# Designing a minibinder against a Vibrio tapetis DUF2249 protein

The target is a DUF2249 domain-containing protein from Vibrio tapetis; the sequence shown may be one domain of it.

Target sequence: MDLQQVTSLDVSELEPPQPMQLITAALQKLAIGEVVSVKHRRIPFPLFDMLAGRFDYFCDEITSSHYQIYFWQLKDSKAKALAEHLSLNSRSKDQRDLEKLDLEKLALKKLGNHKSSSEHDK

The binder, a 64-residue design with three helices, starts as: SAEAYKEVFMDYFGLDSDREYRRWLRLFRRWLRKNGLELDDLSIEEMKRHMRKFAKDLGKILLQ

Modelled complex:
């Protein structure tokens, strides 16, 4: 079911400019209601500059070498909600499987493990 | 300094090796010259601005 709404790419082992090439190819086919989800080893700053004003996105830092980036069409509230759902599920799973729980705790924290409970919350 | 320019450039483009750095720098210098600019004349802030424009031009090719 989710395969029809989400395109998943792992570009973490590719050399520049291959990640940009694959991501832009997927974005060219992106329809309303759909999300492109990308695993990348770095923040792709050039890609974000290229896509400004053309697509919406956000980037989760899972570790210093694992970023998960979600793209959707501008003003697409449904795709945005899907991306947010995927992000929460993915981060919780990765953080349990990895040794790094700090990012999830900071994002979801209601008790301040760190002073950056900024987020929230409440 | 030249090392500060290199660090900014490699960080922006996500480059991990001197080989990648030299290849991308050559492409960027060529692009700058097509636009009437020389890298050695740019401040680091000017270089940052032109790196973004270079990325946008690459995107025009890829997003056609």
């Amino acid at each position: 079911m989710d395969l029809q709404q989400v395109t998943s790419l792992d570009v973490s082992e590719l050399e520049p400019p291959q990640p940009m090439q694959l991501i832009t190819a997927a974005l060219q086919k992106l329809a309303i209601g759909e999300v492109v989800s990308v695993k990348h080893r770095r923040i792709p700053f050039p890609l974000f500059d290229m896509l400004a004003g053309r697509f919406d996105y956000f980037c989760d830092e899972i570790t210093s070498s694992h970023y998960q980036i979600y793209f959707w069409q501008l003003k697409d509230s449904k795709a945005k909600a899907l991306a947010e759902h995927l992000s929460l599920n993915s981060r919780s799973k990765d953080q349990r499987d990895l040794e790094k729980l700090d990012l999830e705790k900071l994002a979801l924290k209601k008790l301040g493990n760190h002073k950056s409970s900024s987020e929230h919350d409440k | 300094s030249a090392e500060a320019y290199k660090e900014v450039f490699m960080d922006y483009f996500g480059l991990d090796s001197d080989r990648e750095y030299r290849r991308w720098l050559r492409l960027f210098r060529r692009w700058l010259r097509k636009n009437g600019l020389e890298l050695d004349d740019l401040s680091i802030e000017e270089m940052k601005r032109h790196m973004r424009k270079f990325a946008k031009d690459l995107g025009k090719i890829l997003l056609q």

The site combines helical surface, around target T24 and P46, with loops carrying target P16, R41 and R54. All structures here are modeled, so every binding effect is a prediction rather than a measurement. Each step alters the parent, meaning the best design so far. Substitutions always name binder residues.

## Step 1: L15V + L63Q

Loop residue L15 rests on target P16, while L63, in helix 3, contacts target T24 and R54 and makes a backbone hydrogen bond to Q28. L15V + L63Q is predicted to disfavor binding. The variant has no reliable pose. Shortening one leucine and making the other polar could each cost nonpolar contact.

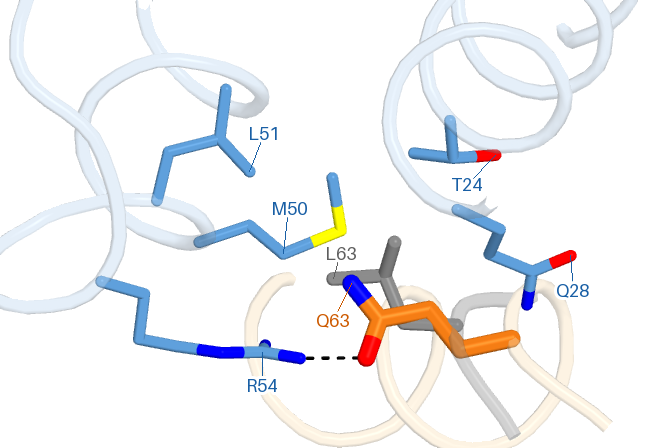
L63Q near target T24, Q28 and R54, with the old side chain gray, the new one orange and target residues blue. These views use one predicted model apiece and draw its polar contacts as dashes; the description keeps to bonds found in a majority of the models.

## Step 2: Y12K + L63E

Y12, in helix 1, lies against target F45, P46 and D49 and hydrogen-bonds to D49; L63 meets target T24 and R54. Judged against the parent, the variant's predicted hold is far looser. Its placement is uncertain, but both substitutions put charge where uncharged side chains packed, which is probably costly.

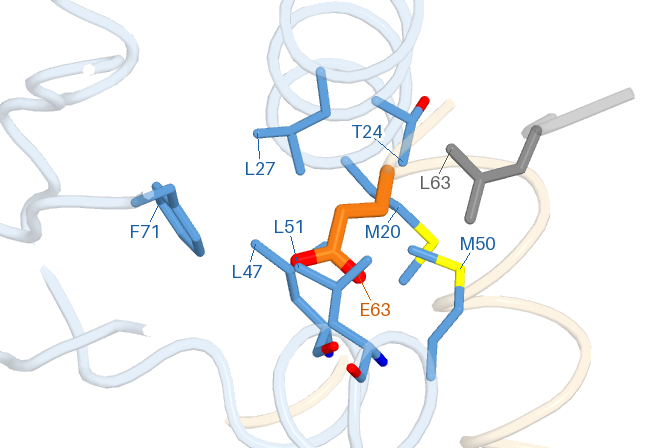
L63E, laid onto the parent's pose, near target T24, L27, M50 and L51.

## Step 3: L63Y

Here only L63, beside target T24 and R54, changes. The predicted affinity conferred by L63Y trails that of the parent. No dependable pose emerges to explain this; one possibility is that tyrosine's hydroxyl is hard to accommodate here.

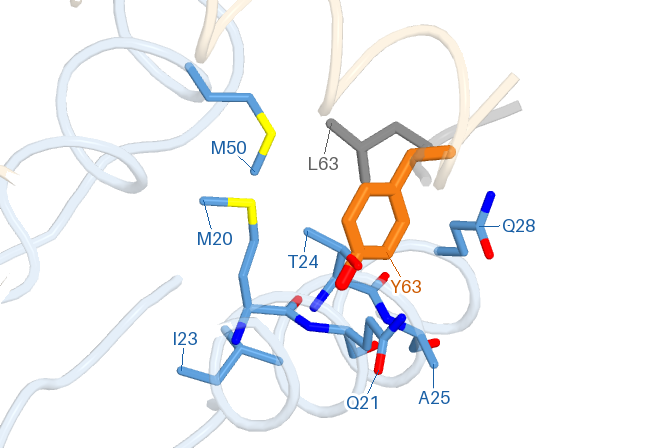
L63Y, laid onto the parent's pose, near target M20, T24 and Q28.

## Step 4: Y12W + E20I

Y12 covers target F45, P46 and D49, and E20, in helix 2, sits near the like-charged target E15. In predicted binding, the advantage goes to the parent. The variant's pose is unresolved. Any relief of charge repulsion may be outweighed by replacing tyrosine with a bulkier ring that lacks its hydroxyl.

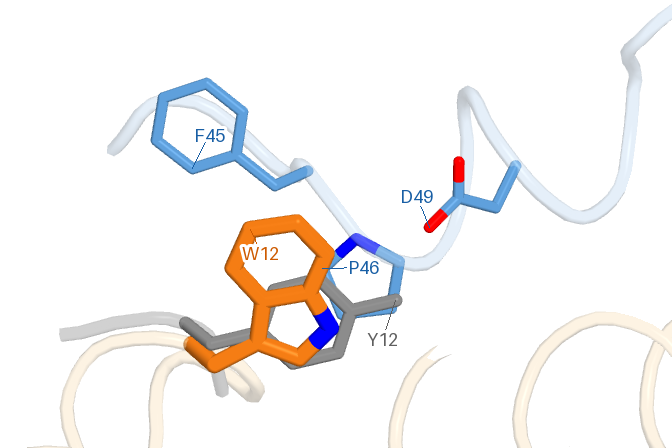
Y12W beside target F45, P46 and D49.

## Step 5: R19M + Q64R

R19, in helix 2, forms a salt bridge with target E15, and the terminal Q64 grazes target Q28. With R19M + Q64R introduced, binding is expected to stay about the same.

M19 makes no lasting contact, and R64 only brushes target Q28 and R54. Binder L62 gains target M50 but leaves Q21, binder K56 leaves target D49, and binder L63 loses its backbone hydrogen bond. The E15 salt bridge appears dispensable, unless other changes offset its loss.

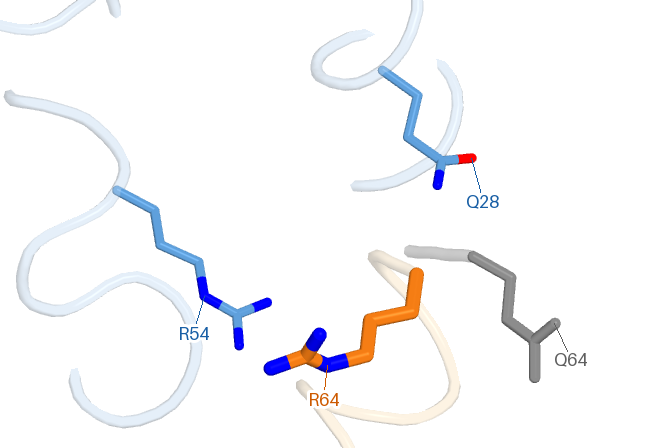
Q64R near target Q28 and R54.

## Step 6: L15F + R52W

L15 contacts target P16, and R52, in helix 3, lies against target D49. Modeled engagement of the target wanes sharply with L15F + R52W. There is no trustworthy pose. Two bulky rings may crowd the interface, and tryptophan removes a positive charge beside an aspartate.

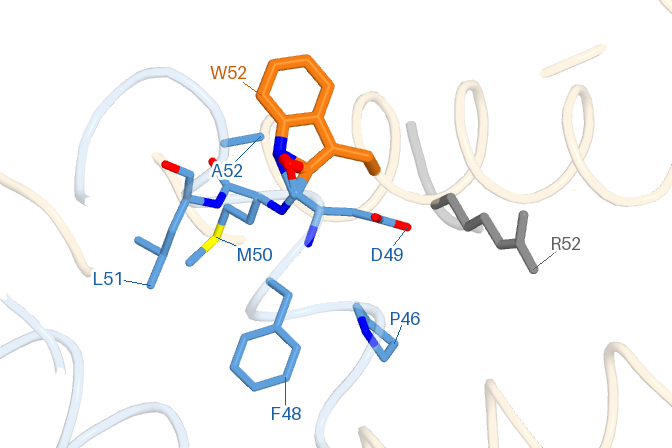
R52W near target P46, F48 and D49.

## Step 7: Q64S

Q64 makes only glancing contact with target Q28. Q64S has a neutral predicted influence on binding. S64 hydrogen-bonds to target Q28 through the backbone, suggesting that the side chain at this chain end matters little.

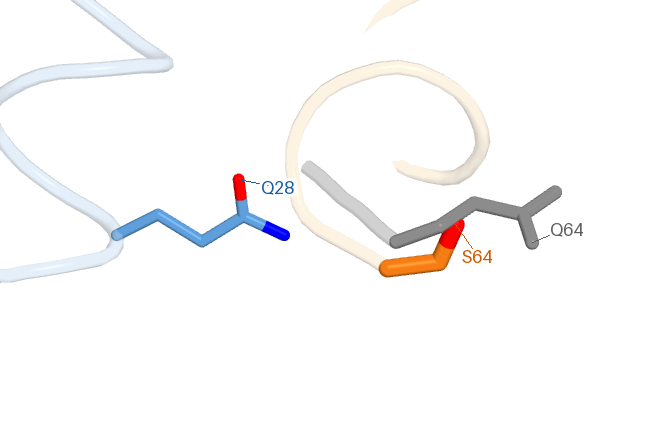
Q64S beside target Q28.

## Step 8: G14P + W24F

Loop residue G14 skims target P16, R41 and R42, while W24, in helix 2, rests on target P16 and P17. The variant's modeled hold is looser than the parent's, and its position is poorly defined. Proline may restrict a turn that glycine allows, or the smaller ring may cover less surface.

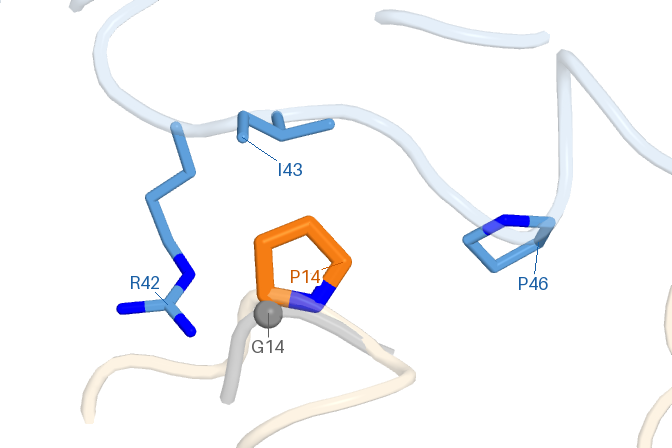
G14P, laid onto the parent's pose, near target R42, I43 and P46.

## Step 9: K56E + L62R

In helix 3, K56 contacts target D49, while L62 meets target M20, Q21 and T24 and makes a backbone hydrogen bond to Q28. The expected affinity of K56E + L62R falls short of the parent's. No reliable pose is found. Glutamate could repel target D49, and arginine puts charge into a leucine's packing site.

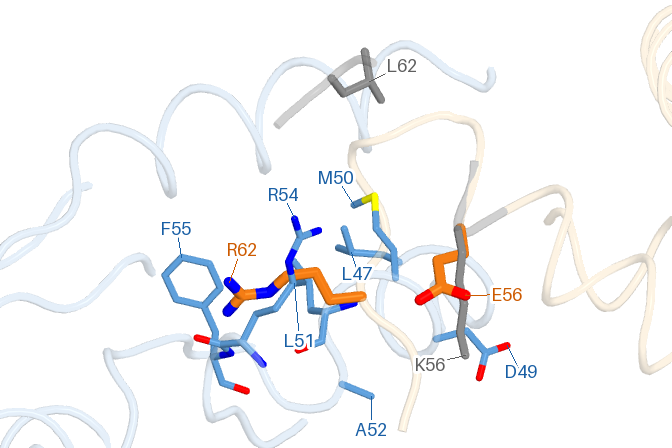
K56E + L62R, laid onto the parent's pose, near target D49, M50, L51 and R54.

## Step 10: R19Y + R52S

R19 pairs with target E15, and R52 lies against target D49. The predicted comparison favors the parent, and the variant cannot be placed with confidence. Since step 5 tolerates losing R19, suspicion falls on losing R52, although the new tyrosine could also be responsible.

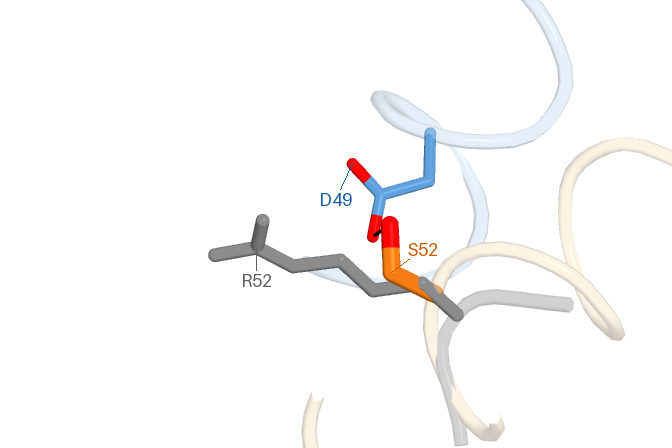
R52S near target D49.

## Step 11: M10Y

M10, in helix 1, has no persistent contact with the target. If M10Y is introduced, binding is predicted to weaken. The pose becomes uncertain, and contacts do not explain the result; the ring might disturb the binder's own packing.

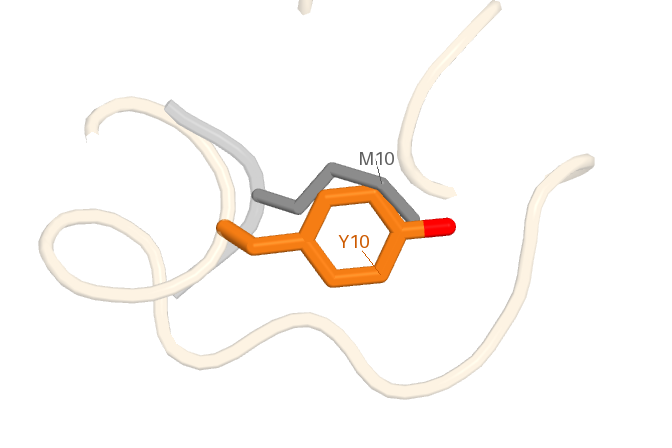
M10Y, with no target residue close enough to draw.

## Step 12: K56R + L63F

K56 touches target D49, and L63 contacts target T24 and R54, with its backbone bonded to Q28. Predicted engagement intensifies with K56R + L63F, and this variant becomes the parent.

R56 still meets target D49. F63 spreads across target T24, L27, Q28, L51, R54 and F55, with a backbone hydrogen bond to R54. Binder L58 and L62 gain target M50, while binder W24 leaves target P16 and P17 and binder L62 leaves target M20. Phenylalanine plausibly fills a largely nonpolar pocket without the hydroxyl of step 3, though this step cannot separate its effect from that of K56R.

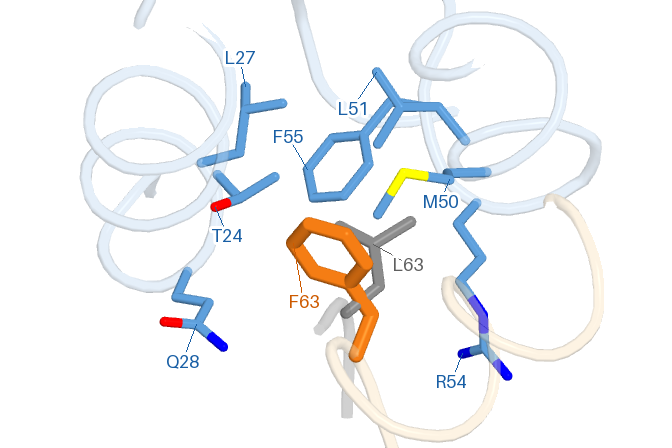
L63F among target T24, L27, L51, R54 and F55, with the old binder laid onto the new pose.

## Step 13: A55M

A55, in helix 3, touches only target P46. A55M is predicted to favor binding strongly, and it is carried forward.

M55 reaches target M20, P46, D49 and M50. Binder F63 also gains target M50, while binder R56 leaves target D49. The long, flexible, nonpolar side chain probably fills space that alanine leaves empty.

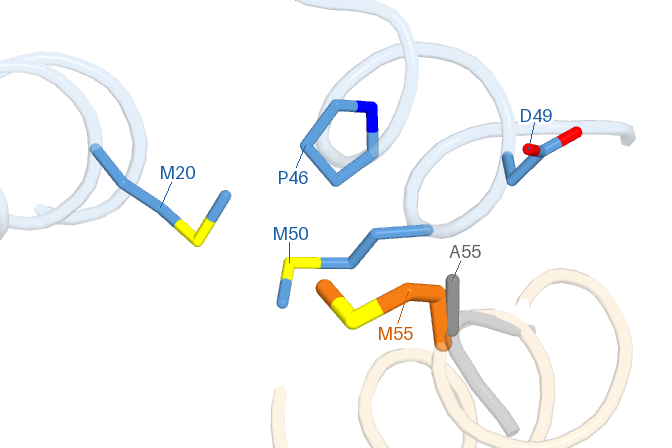
A55M among target M20, P46, D49 and M50.

## Step 14: F63M

F63 now contacts target T24, L27, Q28, M50, L51, R54 and F55. Against the parent, the predicted hold of F63M is far looser. M63 keeps the other contacts but loses target L27 and M50. This single substitution suggests that nonpolar character alone is insufficient: the pocket seems to need the broad phenyl ring.

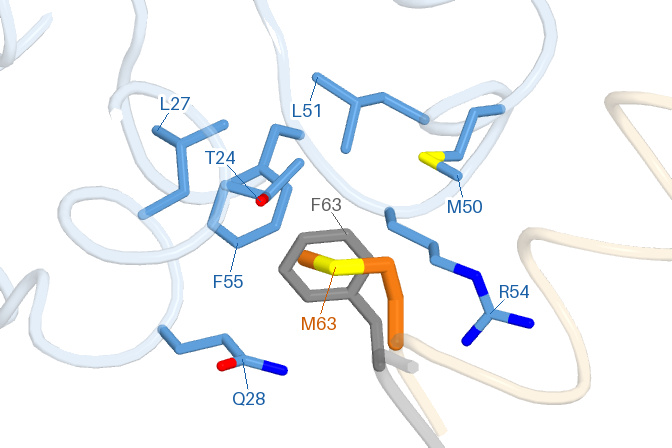
F63M among target T24, L27, M50, L51 and F55.

## Step 15: E20L + K60L

E20 now only grazes target P16, and K60, in helix 3, grazes target R54. The predicted affinity of E20L + K60L roughly equals the parent's, so the parent stays. Both leucines remain peripheral, apparently adding little buried surface. Binder D16 loses its salt bridges to target R41 and R42 without evident cost.

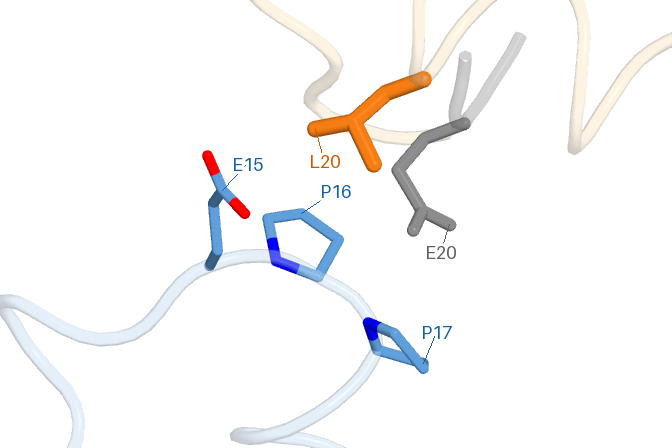
E20L near target E15, P16 and P17.

## Step 16: Y12F + E20W

Y12 lies on target F45 and P46 and hydrogen-bonds to D49, while E20 skirts target P16. In modeled binding, the parent has a large advantage.

F12 retains only target P46. W20 rests on target P17 and hydrogen-bonds to the P16 backbone, and binder D16 also gains contact with target P16. Losing the tyrosine's hydrogen bond and F45 contact is the likelier cause, consistent with steps 2 and 4, but E20W may contribute.

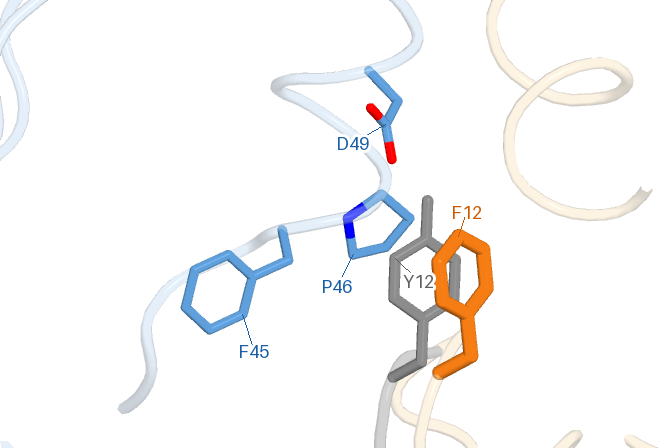
Y12F beside target F45, P46 and D49.

## Step 17: E7R

E7, in helix 1, makes no sustained target contact. With E7R, binding is expected to remain about the same. R7 also stays clear of the target, which probably explains why reversing the charge matters so little.

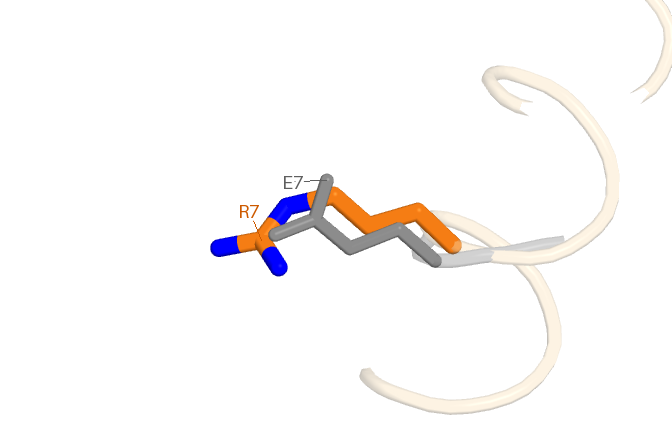
E7R, with no target residue close enough to draw.

## What this target wants

The best design comes from step 13 and carries A55M + K56R + L63F. Its modeled interface is confident, and its predicted binding far exceeds that of the start.

Final sequence: SAEAYKEVFMDYFGLDSDREYRRWLRLFRRWLRKNGLELDDLSIEEMKRHMRKFMRDLGKILFQ

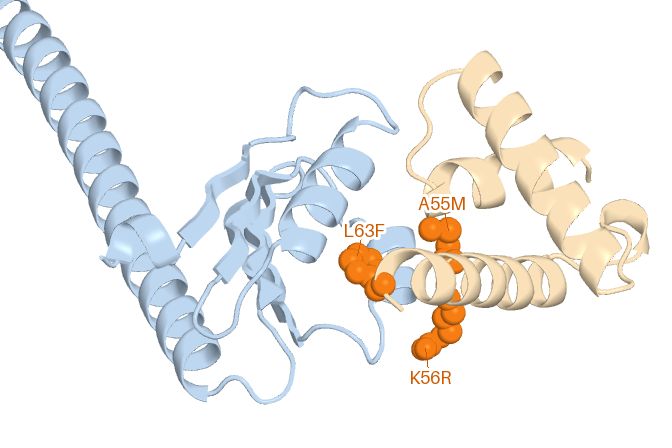
The final complex, target pale blue and binder pale orange, with side chains that differ from the start as orange spheres.

The predictions favor nonpolar packing from helix 3: phenylalanine at binder position 63, in the pocket lined by target L27, M50, L51 and F55, and methionine at 55, against target M20, P46 and M50. Binder L58 and L62 add contacts alongside.

They also favor keeping binder Y12, whose ring covers target F45 and P46 while its hydroxyl can bond to D49, and binder R52 beside that same aspartate. Binder F13 and L15 rest on target prolines, and G14 bonds to target R42 through the backbone. Evidence for Y12, G14, L15, R52 and L62 comes only from paired substitutions, and F13 and L58 are untested.

Binder positions 7, 60 and 64 appear tolerant, and the outlying salt bridges seem less important. The predictions argue against methionine or polar side chains at 63 and tyrosine at 10, and, less certainly, against charge at 62, acid at 56, proline at 14, or replacing Y12 or R52.